The starting design is a 94-residue minibinder that lays its strands and loops against a YbgC/YbaW family acyl-CoA thioester hydrolase from Pseudomonadota. Every structure and outcome here is computed, and none is measured.

Target sequence: MDWDYPQPFILPVMPQAGDIDGLNHTNNAVYVRWCEQAGWAHSEGLGLSLDDYRRLDRAMAIRRGDYAYLLPTVEGEALSLATWLVGGDGKLTMERRFQLVRDSDGATVLRGRWELVCIEIGSGRPRRMPAAFLDTYMPVVVAAPTA

Starting binder: DPGRVYRYEVDARVDGRRKRVTLDLRELARTPRVIRAAARFRYPDDDGRLSTVDGLAAYAPPSPFPGELDVVVMRDNSVVVTARARPLSDSARR

Predicted complex (target, then binder):
Amino acid sequence: MDWDYPQPFILPVMPQAGDIDGLNHTNNAVYVRWCEQAGWAHSEGLGLSLDDYRRLDRAMAIRRGDYAYLLPTVEGEALSLATWLVGGDGKLTMERRFQLVRDSDGATVLRGRWELVCIEIGSGRPRRMPAAFLDTYMPVVVAAPTA
Amino acid sequence: DPGRVYRYEVDARVDGRRKRVTLDLRELARTPRVIRAAARFRYPDDDGRLSTVDGLAAYAPPSPFPGELDVVVMRDNSVVVTARARPLSDSARR
């Protein structure tokens, strides 16, 4: 089985006891937290730090997040959360995708999608990406899904 | 190969300066989608002594293997390192 896109950035995650709801499954909000962690980790691995965002007064903000919860998960399951940048207009916006796979059987348990917009941090207004963002993110955009 | 250690170089920020540091990955498990490995970062600290950070890593198998990879190193369910890693020569095994 292949990932939805080539060359994923992978964050390993595992539901902990505190992540479990009263129906004995991972709380839906936990998946959103993992996706945000993966997005931050991916950017840091590409070389952008919080200091860079502050110095440039720019960040990629989530304008819209969509999540499909396909299968429940339980405490102690080893999961692999993949993420990719899959699009961008080269100026203001980017798109990020997520796929969460259960290692034991290869099942996709969640898919996620973010619409990202570059903002000026001080004002919150949309503002074109600085060269540092373009030089960091555009080379790793994967435009075509795995065949 | 289980138990085989692959050595990589990684660019990291240490005290505001970019340094190349080494990362050893010892494969623990592999599927077609994911490799899980024991990870050890080595870098000189402020006193010039070799410091180490250990953790667990997951990454997609690069093609070709070994090859450049994006890696996250975890300890106690927290990210401790993220990096793009380039393999060192095969002669750099432990």
């Amino acid at each position: 089985m292949d990932w939805d896109y080539p060359q994923p950035f992978i964050l390993p995650v595992m539901p902990q006891a505190g992540d479990i709801d009263g129906l004995n499954h991972t709380n839906n909000a936990v998946y959103v937290r993992w996706c945000e962690q993966a997005g931050w980790a991916h950017s840091e691995g590409l070389g952008l730090s919080l200091d860079d965002y502050r110095r440039l007064d720019r960040a990629m903000a989530i304008r819209r997040g969509d999540y499909a919860y396909l299968l429940p998960t339980v405490e102690g399951e080893a999961l692999s959360l993949a993420t990719w940048l899959v699009g961008g207009d080269g100026k203001l916006t980017m798109e990020r995708r997520f796929q969460l796979v259960r290692d034991s059987d290869g099942a996709t348990v969640l898919r996620g999608r973010w619409e990202l917009v570059c903002i000026e941090i001080g004002s919150g207004r949309p503002r074109r990406m600085p060269a540092a963002f373009l030089d960091t993110y555009m080379p790793v955009v994967v435009a075509a899904p795995t065949a | 190969d289980p138990g085989r250690v692959y050595r990589y170089e990684v660019d990291a920020r240490v005290d505001g300066r970019r340094k190349r540091v080494t990362l050893d990955l010892r494969e623990l498990a592999r599927t077609p989608r994911v490799i899980r490995a024991a990870a050890r970062f080595r870098y000189p600290d402020d006193d010039g002594r070799l410091s180490t950070v250990d953790g667990l890593a997951a990454y997609a198998p690069p093609s070709p293997f070994p090859g450049e990879l994006d890696v996250v190193v975890m300890r106690d369910n927290s990210v401790v390192v993220t990096a793009r890693a380039r393999p060192l020569s095969d002669s750099a095994r432990r």

The binder's Ala58, Ala60, Asp70, Val72 and Met74 cover the target's Pro8, Phe9, Leu11 and Pro12. Binder Arg33 lies along the target's N-terminus, Arg36 forms a salt bridge with target Asp103, and Thr82 rests against a target helix at Ala41.

Could R33G/N77V boost the binder's affinity? No, predicted binding falls. Arg33 hydrogen-bonds to the target backbone at Met1, Asp2 and Gly106 and lies against Trp3 and Val101, whereas glycine keeps only a backbone bond to Trp3. Val77 trades a hydrogen bond with target Gln16 for a backbone bond to Gln37. Losing the long arginine is the likelier cost, though the swaps are not separated.

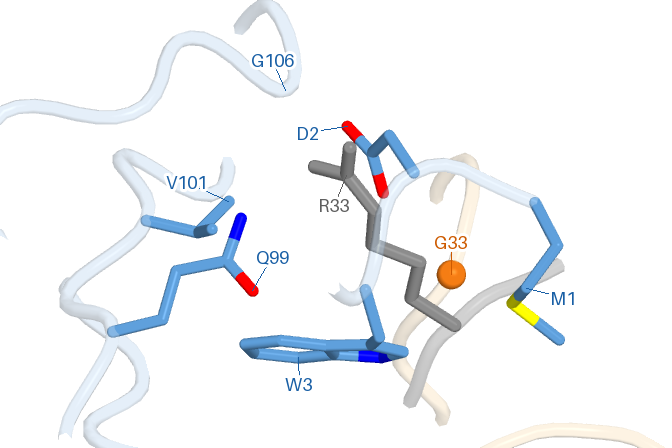
R33G beside target Met1, Asp2, Trp3 and Gly106, with the old side chain gray, the new one orange and target residues blue. These views use one predicted model apiece and draw its polar contacts as dashes; a bond that most other predictions lack is treated as absent in the text.

Does A58N/M74L/T82W leave affinity intact? No, predicted affinity drops sharply, and no reliable binding arrangement emerges. In the starting design, Ala58 meets target Pro12, Met74 covers Leu11 and Pro12, and Thr82 meets Ala41. Asparagine and especially tryptophan may be too large for these close approaches.

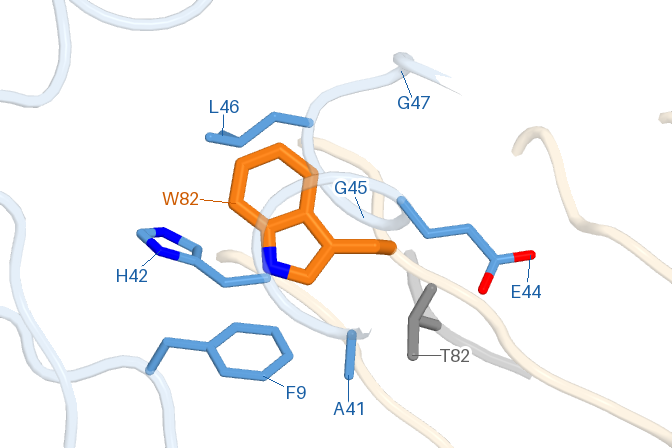
T82W, overlaid on the earlier pose, near target Ala41, Glu44 and Gly45.

How would binding shift with A58E/T82H? It is predicted to weaken greatly, again without a dependable pose. Glutamate would bring a charge against the target's nonpolar Pro12, and histidine a ring against the helix at Ala41. Either or both could be responsible.

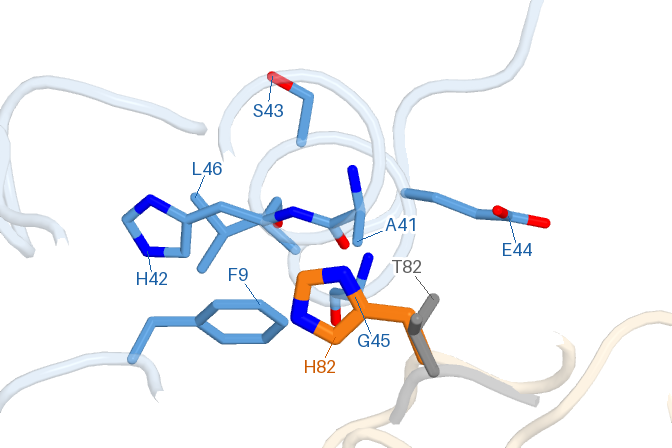
T82H, overlaid on the earlier pose, near target Ala41, His42 and Glu44.

Say we make V21G/M74E: gain, loss or no real change? A predicted gain, and this becomes the running best. Position 21 has no lasting target contact either way. Glu74 covers target Leu11 and Pro12 as methionine did, presumably with its carbon stem. Elsewhere, binder Arg13 gains a hydrogen bond to target Ser49 and Ala58 reaches Ile10, while Arg33 loses its bonds to Met1 and Asp2. The contacts do not clearly explain the improvement.

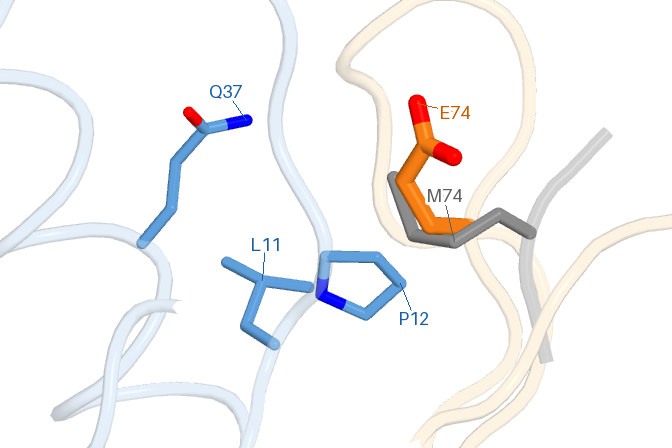
M74E beside target Leu11, Pro12 and Gln37.

Could R36M/A60T tighten binding? No, the prediction is much poorer, with no trustworthy placement of the binder. Methionine can reproduce neither Arg36's salt bridge to target Asp103 nor its hydrogen bond to the Leu79 backbone. Threonine also adds a branch where Ala60 meets target Pro8, so the blame may be shared.

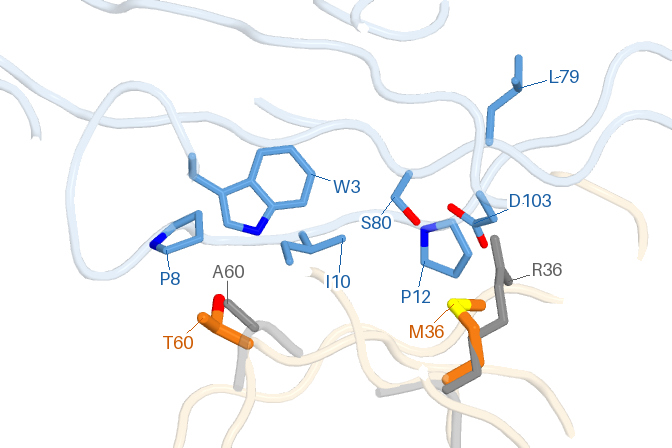
R36M and A60T, overlaid on the earlier pose, with target Pro8, Leu79 and Asp103.

Is affinity preserved with N77P/V79R? No, computed affinity falls steeply. In the running best, Asn77 hydrogen-bonds to target Met14 and Gln37, and Val79 nestles against Leu11 and Ala41. Neither replacement holds on to the target. Proline has no backbone NH to donate, and arginine seems ill suited to a nonpolar spot.

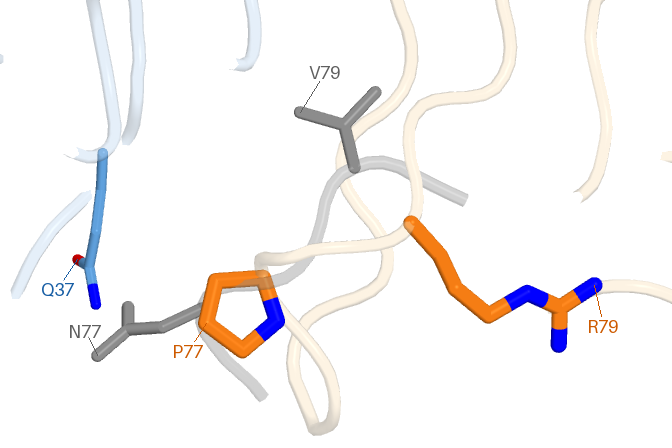
N77P and V79R near target Gln37, with the old binder overlaid on the new pose.

What happens to binding with R33E/V79R? It is expected to weaken greatly, and no credible complex forms. Glutamate cannot donate Arg33's hydrogen bond to the backbone of target Gly106, and it brings negative charge near Asp2. Arginine again displaces the valine facing target Leu11 and Ala41, so this step cannot isolate position 33.

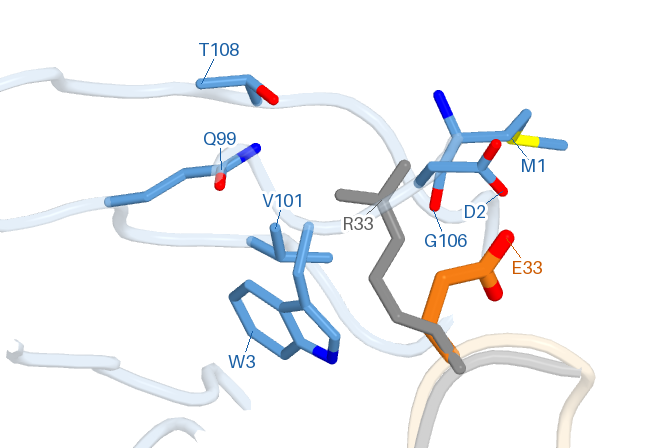
R33E beside target Met1, Asp2, Trp3 and Gly106.

Suppose the binder takes V34N/A58I: gain, loss or neither? A large predicted loss, with the pose left uncertain. Val34 touches target Trp3, and Ala58 fits against Ile10 and Pro12. Asparagine makes the first contact polar. Isoleucine keeps the second greasy but enlarges it, hinting that size matters at 58.

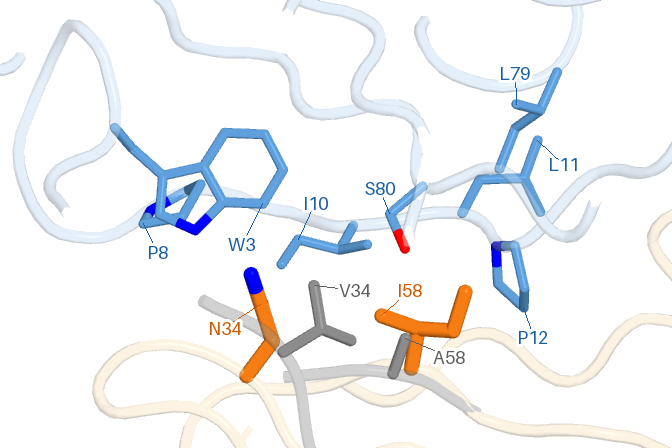
V34N and A58I, overlaid on the earlier pose, with target Trp3, Ile10 and Pro12.

Could D70P/N77G raise affinity? Yes, predicted binding improves, and both swaps join the running best. Asp70 touches only target Phe9, while Pro70 also reaches Gly45, plausibly because a nonpolar ring suits that surface. Gly77 gives up the bond to target Met14 but keeps the backbone bond to Gln37, suggesting that this loop position needs no side chain. Binder Leu56 also gains contact with target Pro12.

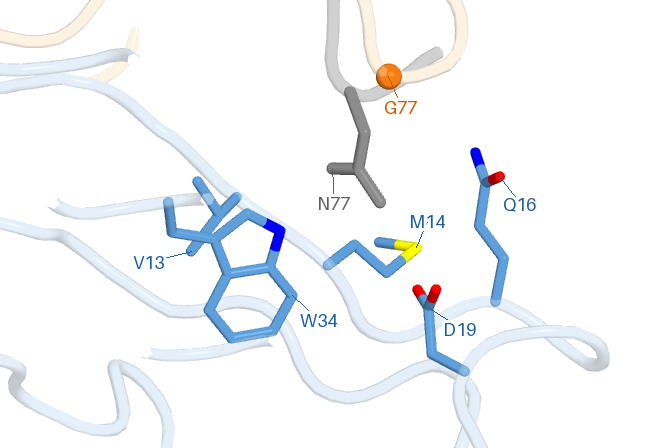
N77G near target Met14, Gln16 and Asp19.

Does affinity survive E74D/A83D? No, it drops heavily in the prediction. Asp74 still touches target Pro12, and Asp83 loses alanine's faint contact with Gly45. More telling are the losses elsewhere: binder Arg13, Gly77 and Thr82 lose their links to target Ser49, Gln37 and Ala41, respectively. The shorter acid or the added charge may unsettle these strands.

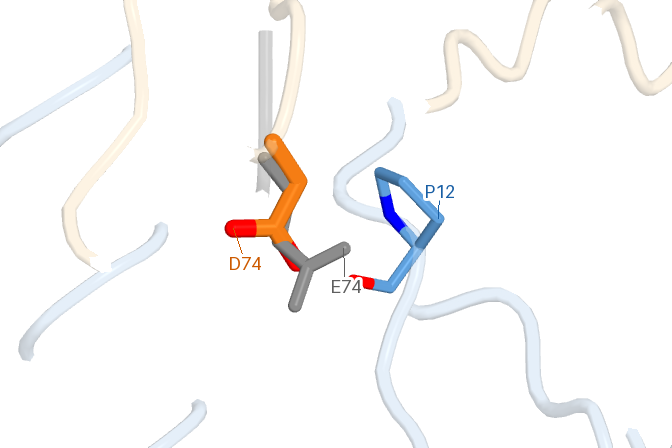
E74D beside target Pro12.

How would binding respond to Y6R/R13N/V79P? It is predicted to strengthen, making this the running best. Position 6 stays clear of the target. Asn13 exchanges arginine's hydrogen bond to target Ser49 for one to the Glu44 backbone. Pro79 settles against target Gln37 and Ala41, where valine by now only grazes Leu11 and Ala41. Binder Arg18 also gains a salt bridge to target Asp52 and a bond to the Gly47 backbone. Compact residues may let the binder sit closer, but no swap earns sole credit.

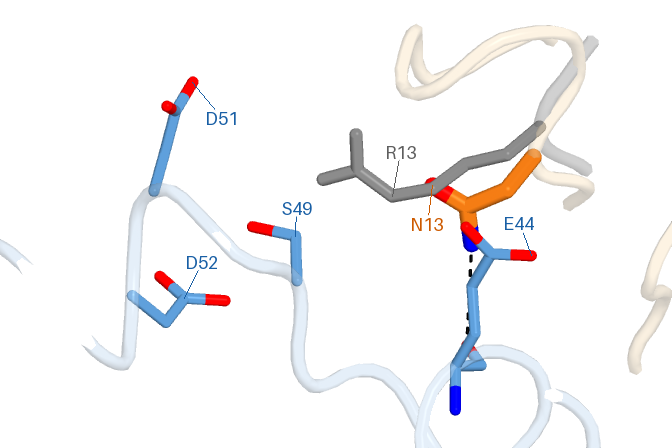
R13N beside target Glu44, Ser49 and Asp52.

Say we introduce N13R/R33D: is binding stronger, weaker or level? Far weaker by prediction, with no convincing pose. Reverting Asn13 removes the amide that bonds to target Glu44, although earlier designs tolerate arginine there. Aspartate at 33 is the stronger suspect, being too short to span target Met1, Trp3 and Val101 and unable to donate arginine's hydrogen bonds.

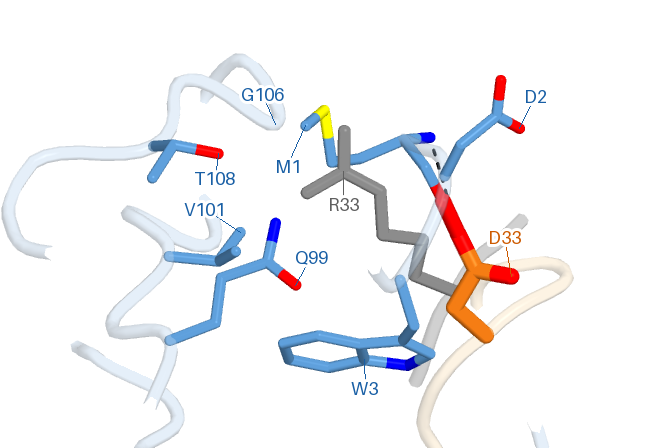
R33D beside target Met1, Trp3, Val101 and Gly106.

Could A60G/L69M improve affinity? No, modelled binding declines. Ala60 and Leu69 both press against target Pro8. Glycine only brushes Pro8 and Ile10, and methionine shifts to Gln7, so thinner coverage of Pro8 may be the cost. Binder Pro66 also loses touch with target Gln7, and Arg84 loses its bond to the Leu46 backbone.

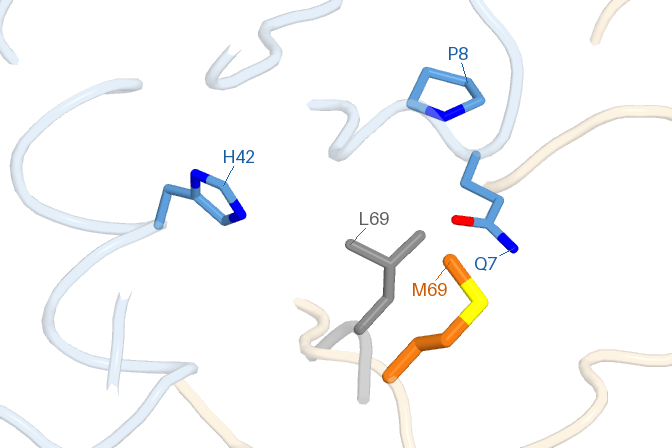
L69M near target Gln7, Pro8 and His42.

Does V34F/L56Y/A58P leave affinity intact? No, predicted affinity plunges, and the binder finds no settled position. Aromatic rings replace Val34, which skims target Ile10, Ser80 and Asp103, and Leu56, which meets Pro12. Proline replaces the alanine facing target Ile10 and Pro12. Crowding and a disrupted binder strand are both plausible causes.

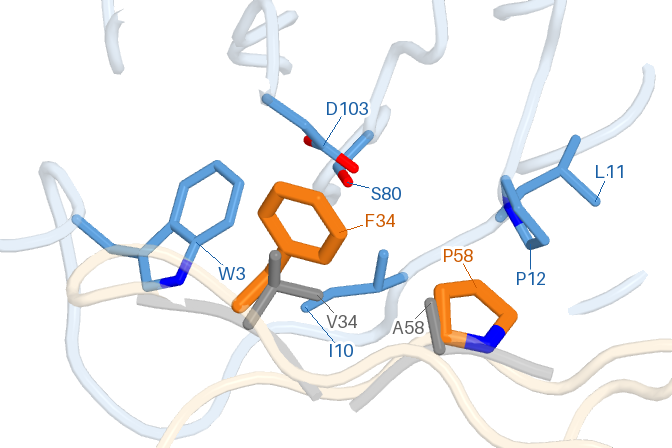
A58P and V34F, overlaid on the earlier pose, with target Ile10, Pro12 and Ser80.

How would binding shift with L69Y/P70A/E74L? It is expected to weaken. Tyr69 gains a hydrogen bond to target Gln7 but leaves Pro8. Ala70 keeps target Phe9 and Gly45 but misses His42 and Leu46, which proline reaches in the running best. Leu74 keeps target Pro12 and loses Leu11. The new bond apparently cannot repay the lost packing.

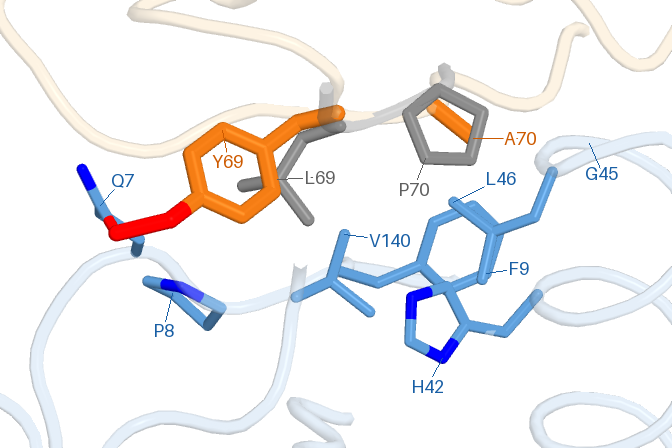
P70A and L69Y with target Gln7, Pro8, Phe9, His42 and Leu46.

Say we make P66A/R84A: gain, loss or no real change? No real change is predicted, and the running best stays. Ala66 loses proline's contact with target Gln7. Ala84 merely grazes target Gly45, whereas arginine lies against Gly45 and Leu46 and bonds to the Leu46 backbone. These contacts appear dispensable.

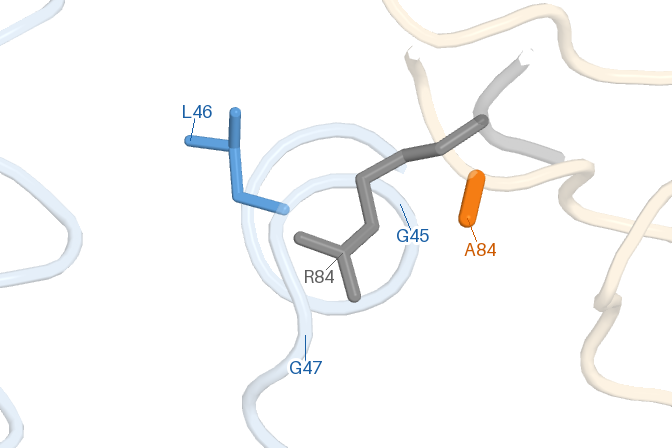
R84A beside target Gly45, Leu46 and Gly47.

The best design overall carries Y6R/R13N/V21G/D70P/M74E/N77G/V79P. Its predicted binding is far better than the start's, and its interface is modelled with confidence.

Final binder: DPGRVRRYEVDANVDGRRKRGTLDLRELARTPRVIRAAARFRYPDDDGRLSTVDGLAAYAPPSPFPGELPVVVERDGSPVVTARARPLSDSARR

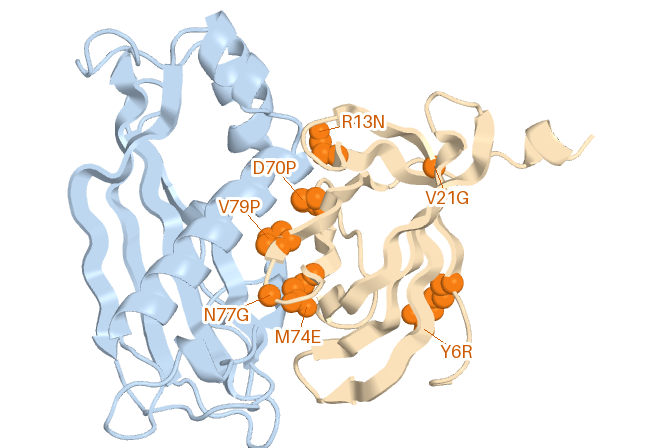
The whole final complex, with the target pale blue, the binder pale orange and side chains that differ from the start as orange spheres.

The predictions favor a binder that closely covers the target from Pro8 to Pro12 and along the helix around Ala41. That means alanine at binder positions 58 and 60, modest nonpolar side chains at 56, 69 and 72, proline at 70 and 79, and a small residue such as threonine at 82. The best design also has glutamate at 74, against target Leu11 and Pro12, and glycine in the loop at 77.

Around this core, they favor hydrogen-bond donors: binder Arg33 for the target's N-terminus and Gly106, Arg36 for Asp103, Asn13 for the Glu44 backbone and Arg18 for Asp52. Binder Pro66 and Arg84 seem optional.

They disfavor glycine or acids at binder position 33, anything larger than alanine at 58, rings at 82 and arginine at 79. Because every step combines swaps, these preferences are inferences, firmest where the same pattern recurs.